Binding a thioredoxin domain with a helical minibinder

The site on this thioredoxin domain-containing protein poses a mixed chemical problem. A tryptophan and several aliphatic side chains lie beside a threonine, a glutamine and acidic groups, so a partner must cover nonpolar surface without stranding polar atoms away from water. The binder here is an 89-residue minibinder. All structures and binding effects below are computed, not measured.

Target sequence: MKVLKFGAVWCTGCIVMKPIWAEIEEEIPELKAEYFDYDENPEEIKKWDIGDEIPVFIFLDKEGKEFNRVVGQRSKEELVKFVKENLQK

Starting binder sequence: SARRRRRRRKRELVRRFRRVAEGLDGDLRERYEERIRELERVPEDSEIAERLLRHLQDALDQLPDPELLEEVFAAALAHFRRRVAEANQ

Co-folded model of the target and the binder:
């Protein structure tokens, strides 16, 4: 399982979510993660069909296929539960 | 009108940022005062301005650290300027 994180320096929700993801990734080191700045990565924005609303978190299985996405802020508890339930995808 | 509502919202945000700056000194206070002057010059006549004001309100509501808040303030103004330049092409 891998998470793609889309954010921007002008996006408050993106800033709030950064330390939350840092804690999750420390607690679950098996989780692979990658960050894309919205303004610096127009090709990735287009590839993953990222709209105007950020942050976006896209969850990929071990074959690199999207099986879920989340738009907006979420609690650490909700994300940890989701990641643990799907870690083997 | 939408323009008059945006002007009132802008004035309120300026007052809120000034209150934050009043508790500061040195370089950080000087940066706030510069950002506030930039905000005061933002025209209230477009949806681009509306989005800026919403981002700044979110930052004030959610970011208690004045250094992080200034970083987001500066980034949101830079993003606004970029959006305006793109619209005028």
């Amino acid at each position: 399982m891998k998470v793609l994180k889309f954010g921007a320096v002008w996006c408050t929700g993106c800033i709030v979510m950064k330390p939350i993801w840092a804690e999750i990734e420390e607690e679950i080191p098996e989780l692979k993660a990658e960050y894309f700045d919205y303004d610096e990565n127009p090709e990735e924005i287009k590839k993953w069909d990222i709209g105007d609303e950020i942050p976006v978190f896209i969850f990929l299985d071990k074959e690199g296929k999207e099986f879920n996405r989340v738009v907006g802020q979420r609690s650490k508890e909700e994300l940890v539960k989701f990641v643990k339930e799907n870690l083997q995808k | 009108s939408a323009r008059r509502r945006r002007r009132r919202r802008k004035r309120e945000l300026v007052r809120r940022f000034r209150r934050v700056a009043e508790g500061l000194d040195g370089d950080l206070r000087e940066r706030y005062e510069e950002r506030i002057r930039e905000l005061e010059r933002v025209p209230e006549d477009s949806e681009i301005a509306e989005r800026l004001l919403r981002h700044l309100q979110d930052a004030l509501d959610q970011l208690p650290d004045p250094e992080l808040l200034e970083e987001v303030f500066a980034a949101a103004l830079a993003h606004f300027r970029r959006r305006v330049a793109e619209a005028n092409q």

Every replacement is made in the binder. Each variant is built on and compared with the template, the best design so far, which is initially the starting sequence.

1. His55, in binder helix 3, rests against target Trp10. How would binding shift if the binder took on His55→Asn? Result: It would probably strengthen, and this variant becomes the template. The Asn55 side chain hydrogen-bonds to the target backbone at Trp10 and Thr12, and both its side chain and its backbone bond to Thr12 itself. Binder Ala59 trades a backbone hydrogen bond to Thr12 for packing, binder Gln62 leaves Thr12, and binder Arg51 loses its salt bridge to target Asp52. An amide can both donate and accept hydrogen bonds, and the new network seems to outweigh these losses.

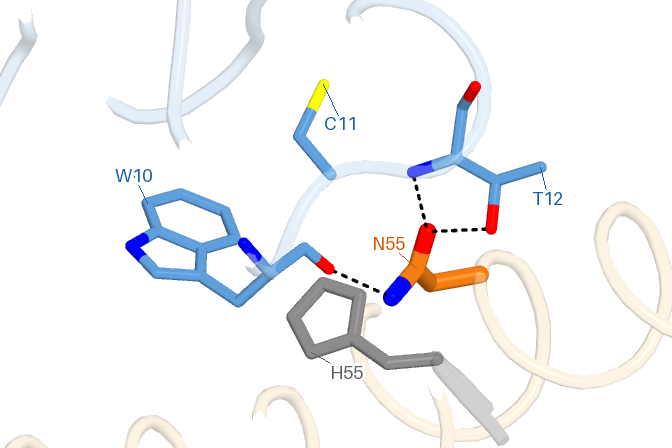
His55→Asn, with the old side chain gray, the new one orange, and target Trp10, Cys11 and Thr12 blue. Here and below, any dashes link polar atoms that lie close in one sampled model; the text follows the consensus of the predictions, so the two can differ.

2. Leu63, in a binder loop, lies against target Thr12. Does binding rise after Leu63→Thr? Result: No, it is predicted to fall sharply. No reliable bound arrangement emerges, so new contacts cannot be read. A shorter, more polar side chain may fail to supply the packing that leucine provides.

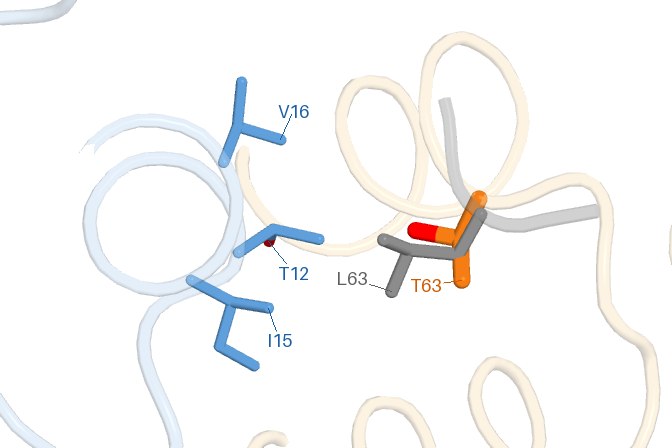
Leu63→Thr beside target Thr12, Ile15 and Val16.

3. Asn55 hydrogen-bonds to target Trp10 and Thr12. Does Asn55→Ser improve or worsen binding? Result: It greatly worsens predicted binding. Ser55 keeps only the bond to the Trp10 backbone, and binder Ala59 no longer packs against Thr12. Serine is probably too short, with too few polar groups, to reproduce the amide's network.

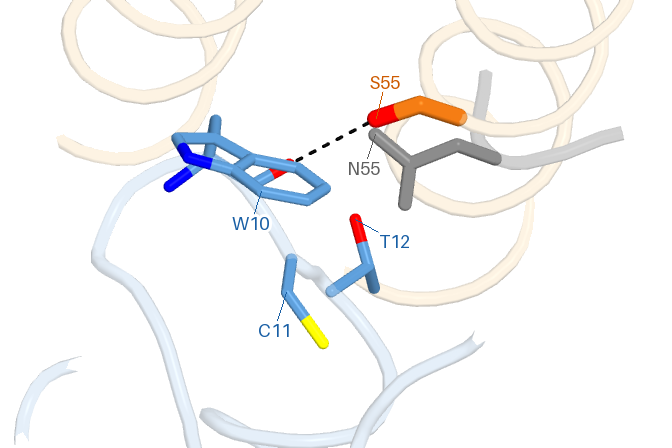
Asn55→Ser with target Trp10, Cys11 and Thr12.

4. In binder helix 4, His79 contacts target Trp10 and Arg83 forms a salt bridge with target Asp52. Do His79→Val and Arg83→His together confer improved recognition? Result: No, modelled recognition becomes far worse, with no dependable placement of the binder. Reduced cover of the tryptophan or loss of the charge pair could be responsible, but the two cannot be separated.

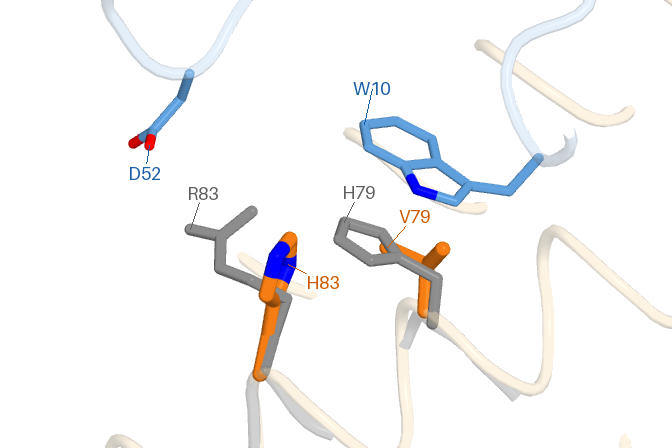
His79→Val and Arg83→His overlaid on the template's pose, with target Trp10 and Asp52.

5. Ala75, in helix 4, sits against target Trp10. Can Ala75→Phe be regarded as beneficial? Result: No, it is predicted to be inconsequential, and the template keeps alanine. Phe75 touches target Val9 as well as Trp10, which suggests that there is room for a ring here but little to gain from one.

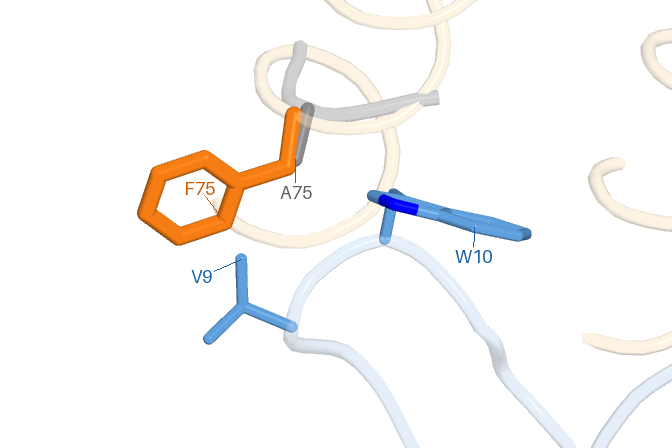
Ala75→Phe beside target Val9 and Trp10.

6. His79 leans on target Trp10. How would His79→Arg change engagement with the target? Result: It leaves computed engagement about the same, so histidine stays. Arg79 still lies against Trp10, while binder Arg51 loses a packing contact with target Asp52. Arginine's long chain and flat guanidinium group may stand in for the histidine ring.

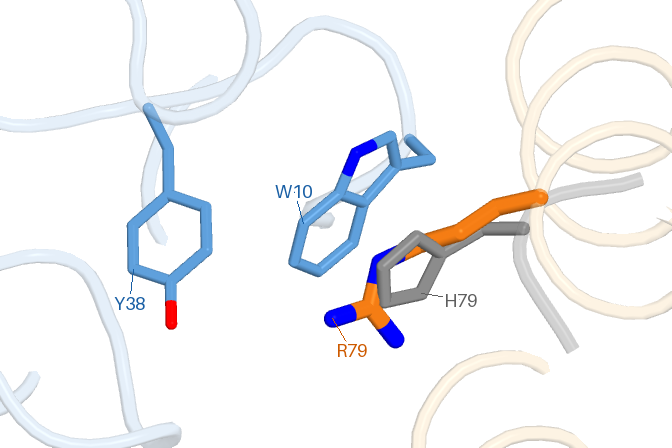
His79→Arg with target Trp10 and Tyr38.

7. Leu63 contacts target Thr12, and His79 contacts target Trp10. How would binding shift with Leu63→Thr and His79→Ile? Result: It would likely weaken greatly, and the complex cannot be modelled with confidence. Leu63→Thr alone already brings a large predicted loss, so this variant says little about isoleucine at position 79.

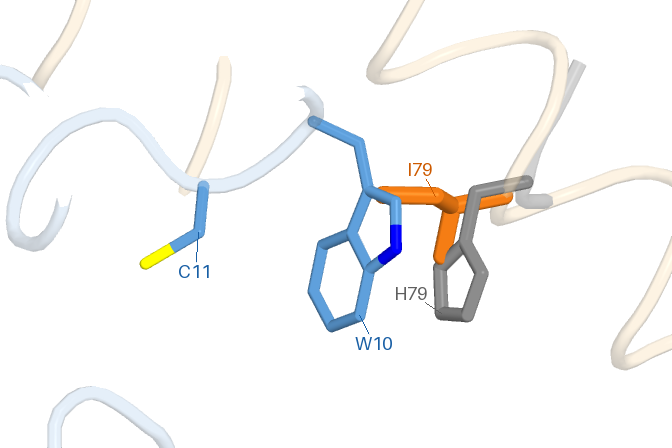
His79→Ile overlaid on the template's pose, with target Trp10 and Cys11.

8. The Asn55 amide links target Trp10 and Thr12. Does binding rise after Asn55→Thr? Result: No, it is expected to fall steeply. Thr55 retains only the bond from its own backbone to Thr12, and binder Gln62 gains packing against Thr12 as Ala59 loses it. As with serine, a short hydroxyl side chain appears unable to replace the amide.

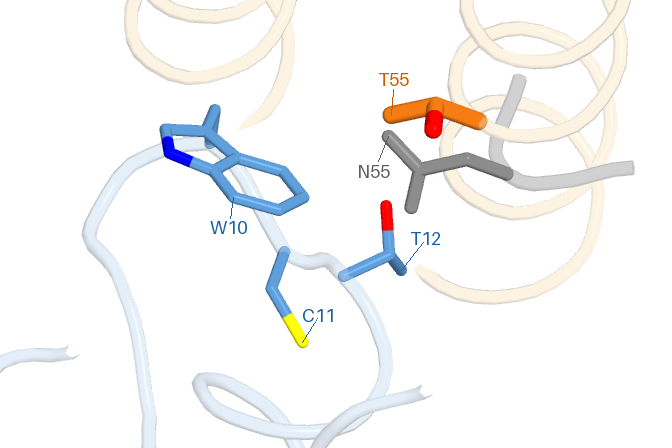
Asn55→Thr with target Trp10, Cys11 and Thr12.

9. The His79 ring meets target Trp10. Does His79→Trp improve or worsen binding? Result: It worsens predicted binding. Trp79 still contacts Trp10, and binder Asn55 gains packing there, but binder Gln62 loses contact with target Val16. The bulky, rigid indole may nudge the binder out of place in a way that flexible arginine does not.

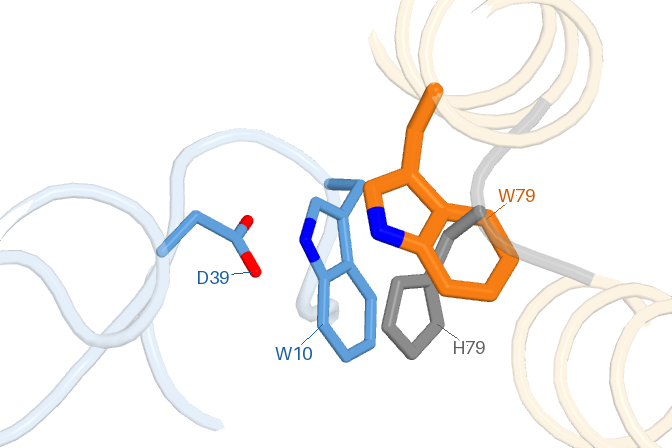
His79→Trp beside target Trp10 and Asp39.

10. Asp58, in helix 3, sits against target Thr12. Does Asp58→Phe confer improved recognition? Result: No, computed recognition worsens greatly, and the binder's position becomes uncertain. There are no trustworthy contacts to explain this, though a large ring may crowd the surface around Thr12.

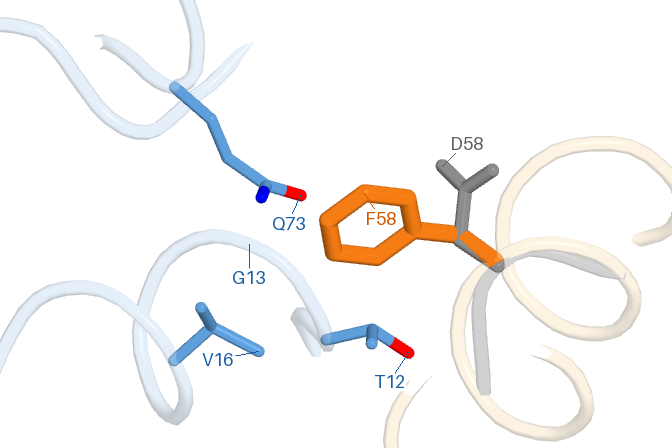
Asp58→Phe overlaid on the template's pose, with target Thr12, Gly13, Val16 and Gln73.

11. Val72, in helix 4, only grazes target Trp10, Thr12 and Ile15, while His79 rests on Trp10. Can Val72→Ser with His79→Leu be regarded as beneficial? Result: No, the pair is predicted to be highly detrimental and yields no convincing complex. Serine removes nonpolar surface and leucine removes a flat ring, and either change or both could be responsible.

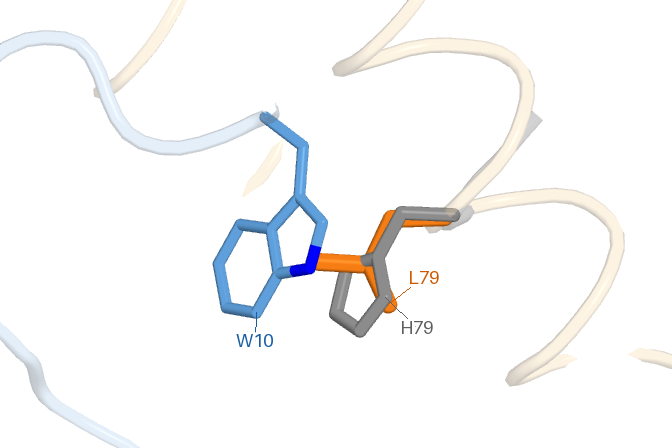
His79→Leu overlaid on the template's pose, with target Trp10.

12. Ala59, in helix 3, tucks against target Thr12. How would Ala59→Gln change engagement? Result: It weakens modelled engagement. Gln59 makes only glancing contact with Thr12, and binder Arg51 loses its packing against target Asp52. A methyl group probably fits this spot more closely than a long polar side chain can.

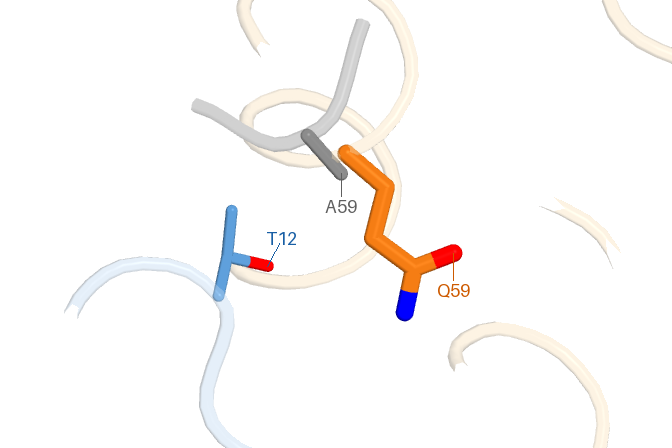
Ala59→Gln beside target Thr12.

13. In helix 3, Gln57 has no lasting contact with the target, while Asp58 touches target Thr12. How would binding shift with Gln57→Glu and Asp58→Ser? Result: It would probably strengthen, and both replacements enter the template. Ser58 still packs against Thr12 and Glu57 gains no consistent partner, so contacts do not explain the gain. A small neutral side chain may be easier to bury than aspartate, but neither replacement can be credited alone.

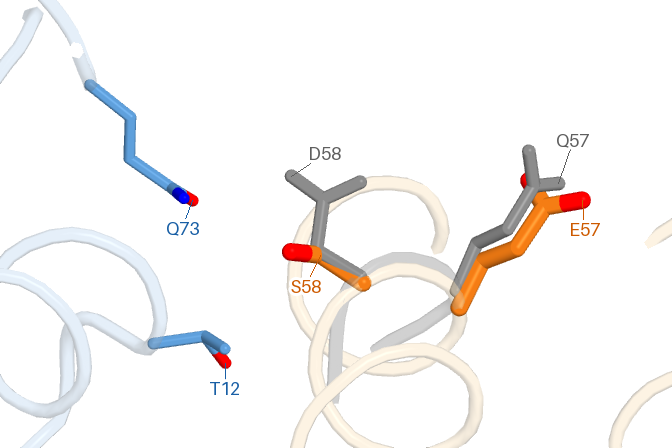
Gln57→Glu and Asp58→Ser with target Thr12 and Gln73.

14. Leu63 lies against target Thr12, and Leu68, in helix 4, against target Ile15. Does binding rise after Leu63→Glu and Leu68→Val? Result: No, predicted binding falls sharply, leaving no well-defined complex. Putting a charge at one nonpolar contact and shortening another may undo the packing, though each replacement's share is unknown.

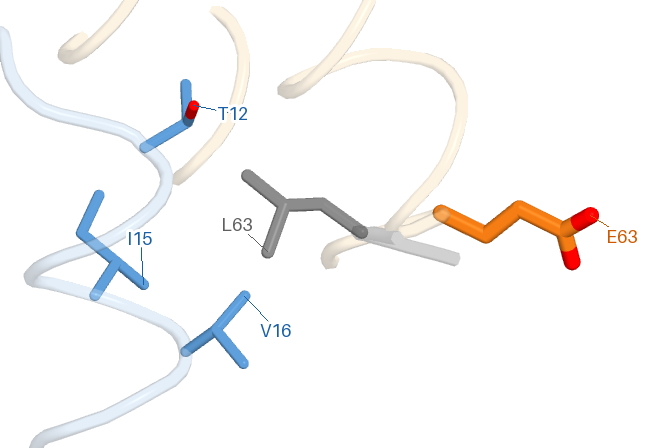
Leu63→Glu with target Thr12, Ile15 and Val16.

15. In the current template, Val72 packs against target Ile15. Does Val72→Leu improve or worsen binding? Result: It improves predicted binding, and this variant becomes the template. Leu72 keeps the Ile15 contact and also reaches target Trp10. The extra carbon plausibly lets it fill the space between these two hydrophobic side chains.

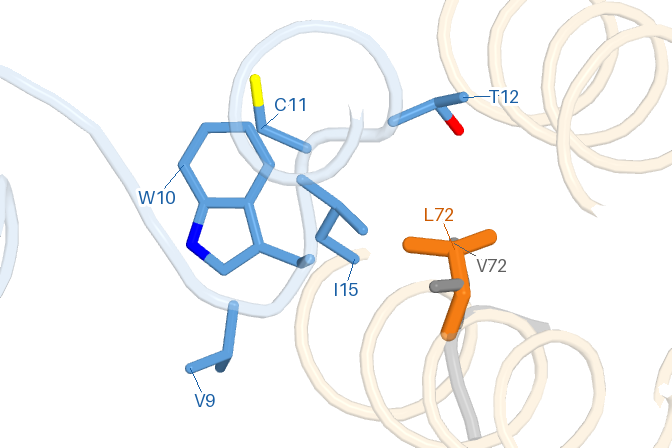
Val72→Leu among target Val9, Trp10, Cys11, Thr12 and Ile15.

16. With Glu57, Ser58 and Leu72 in place, Asn55 still hydrogen-bonds to target Trp10 and Thr12. Does Asn55→Ser confer improved recognition in this setting? Result: No, modelled recognition is far worse, and asparagine stays. Ser55 bonds to the Trp10 backbone and, through its own backbone, to Thr12, while binder Arg51 gains a bond to the backbone of target Asp52. These apparently cannot make up for the amide's lost bonds to Thr12.

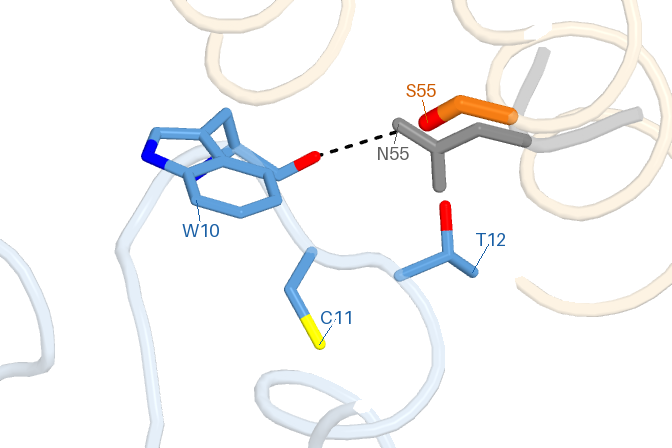
Asn55→Ser beside target Trp10, Cys11 and Thr12.

The best design overall is variant 15, which carries His55→Asn, Gln57→Glu, Asp58→Ser and Val72→Leu. It is predicted to bind far better than the starting design, and its interface is modelled with confidence.

Final binder sequence: SARRRRRRRKRELVRRFRRVAEGLDGDLRERYEERIRELERVPEDSEIAERLLRNLESALDQLPDPELLEELFAAALAHFRRRVAEANQ

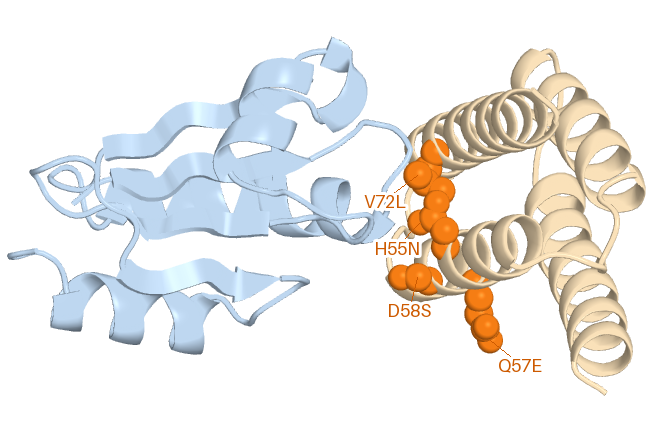
The final complex, with the target pale blue, the binder pale orange and the side chains that differ from the start as orange spheres.

For this target, the predictions favor a precise polar anchor surrounded by close packing. The anchor is binder Asn55, whose amide bridges target Trp10 and Thr12 as neither serine nor threonine does. Beside it, small side chains at binder positions 58 and 59 suit Thr12, although the gain with Ser58 is seen only together with Glu57. Binder Gln62 touches target Val16 and hydrogen-bonds to target Gln73, and binder Arg51 pairs with target Asp52, but no variant tests either position.

For the nonpolar surface, the predictions favor leucine at binder position 63 against target Thr12 and at position 72 between target Trp10 and Ile15, with binder Leu68 also covering Ile15. Near Trp10, binder position 75 accepts alanine or phenylalanine, and position 79 accepts histidine or arginine. They disfavor short hydroxyl side chains at 55, bulk at 58 or 59, threonine at 63 and tryptophan at 79. Glutamate at 63 and aliphatic side chains at 79 also call for caution, though they appear only alongside other replacements.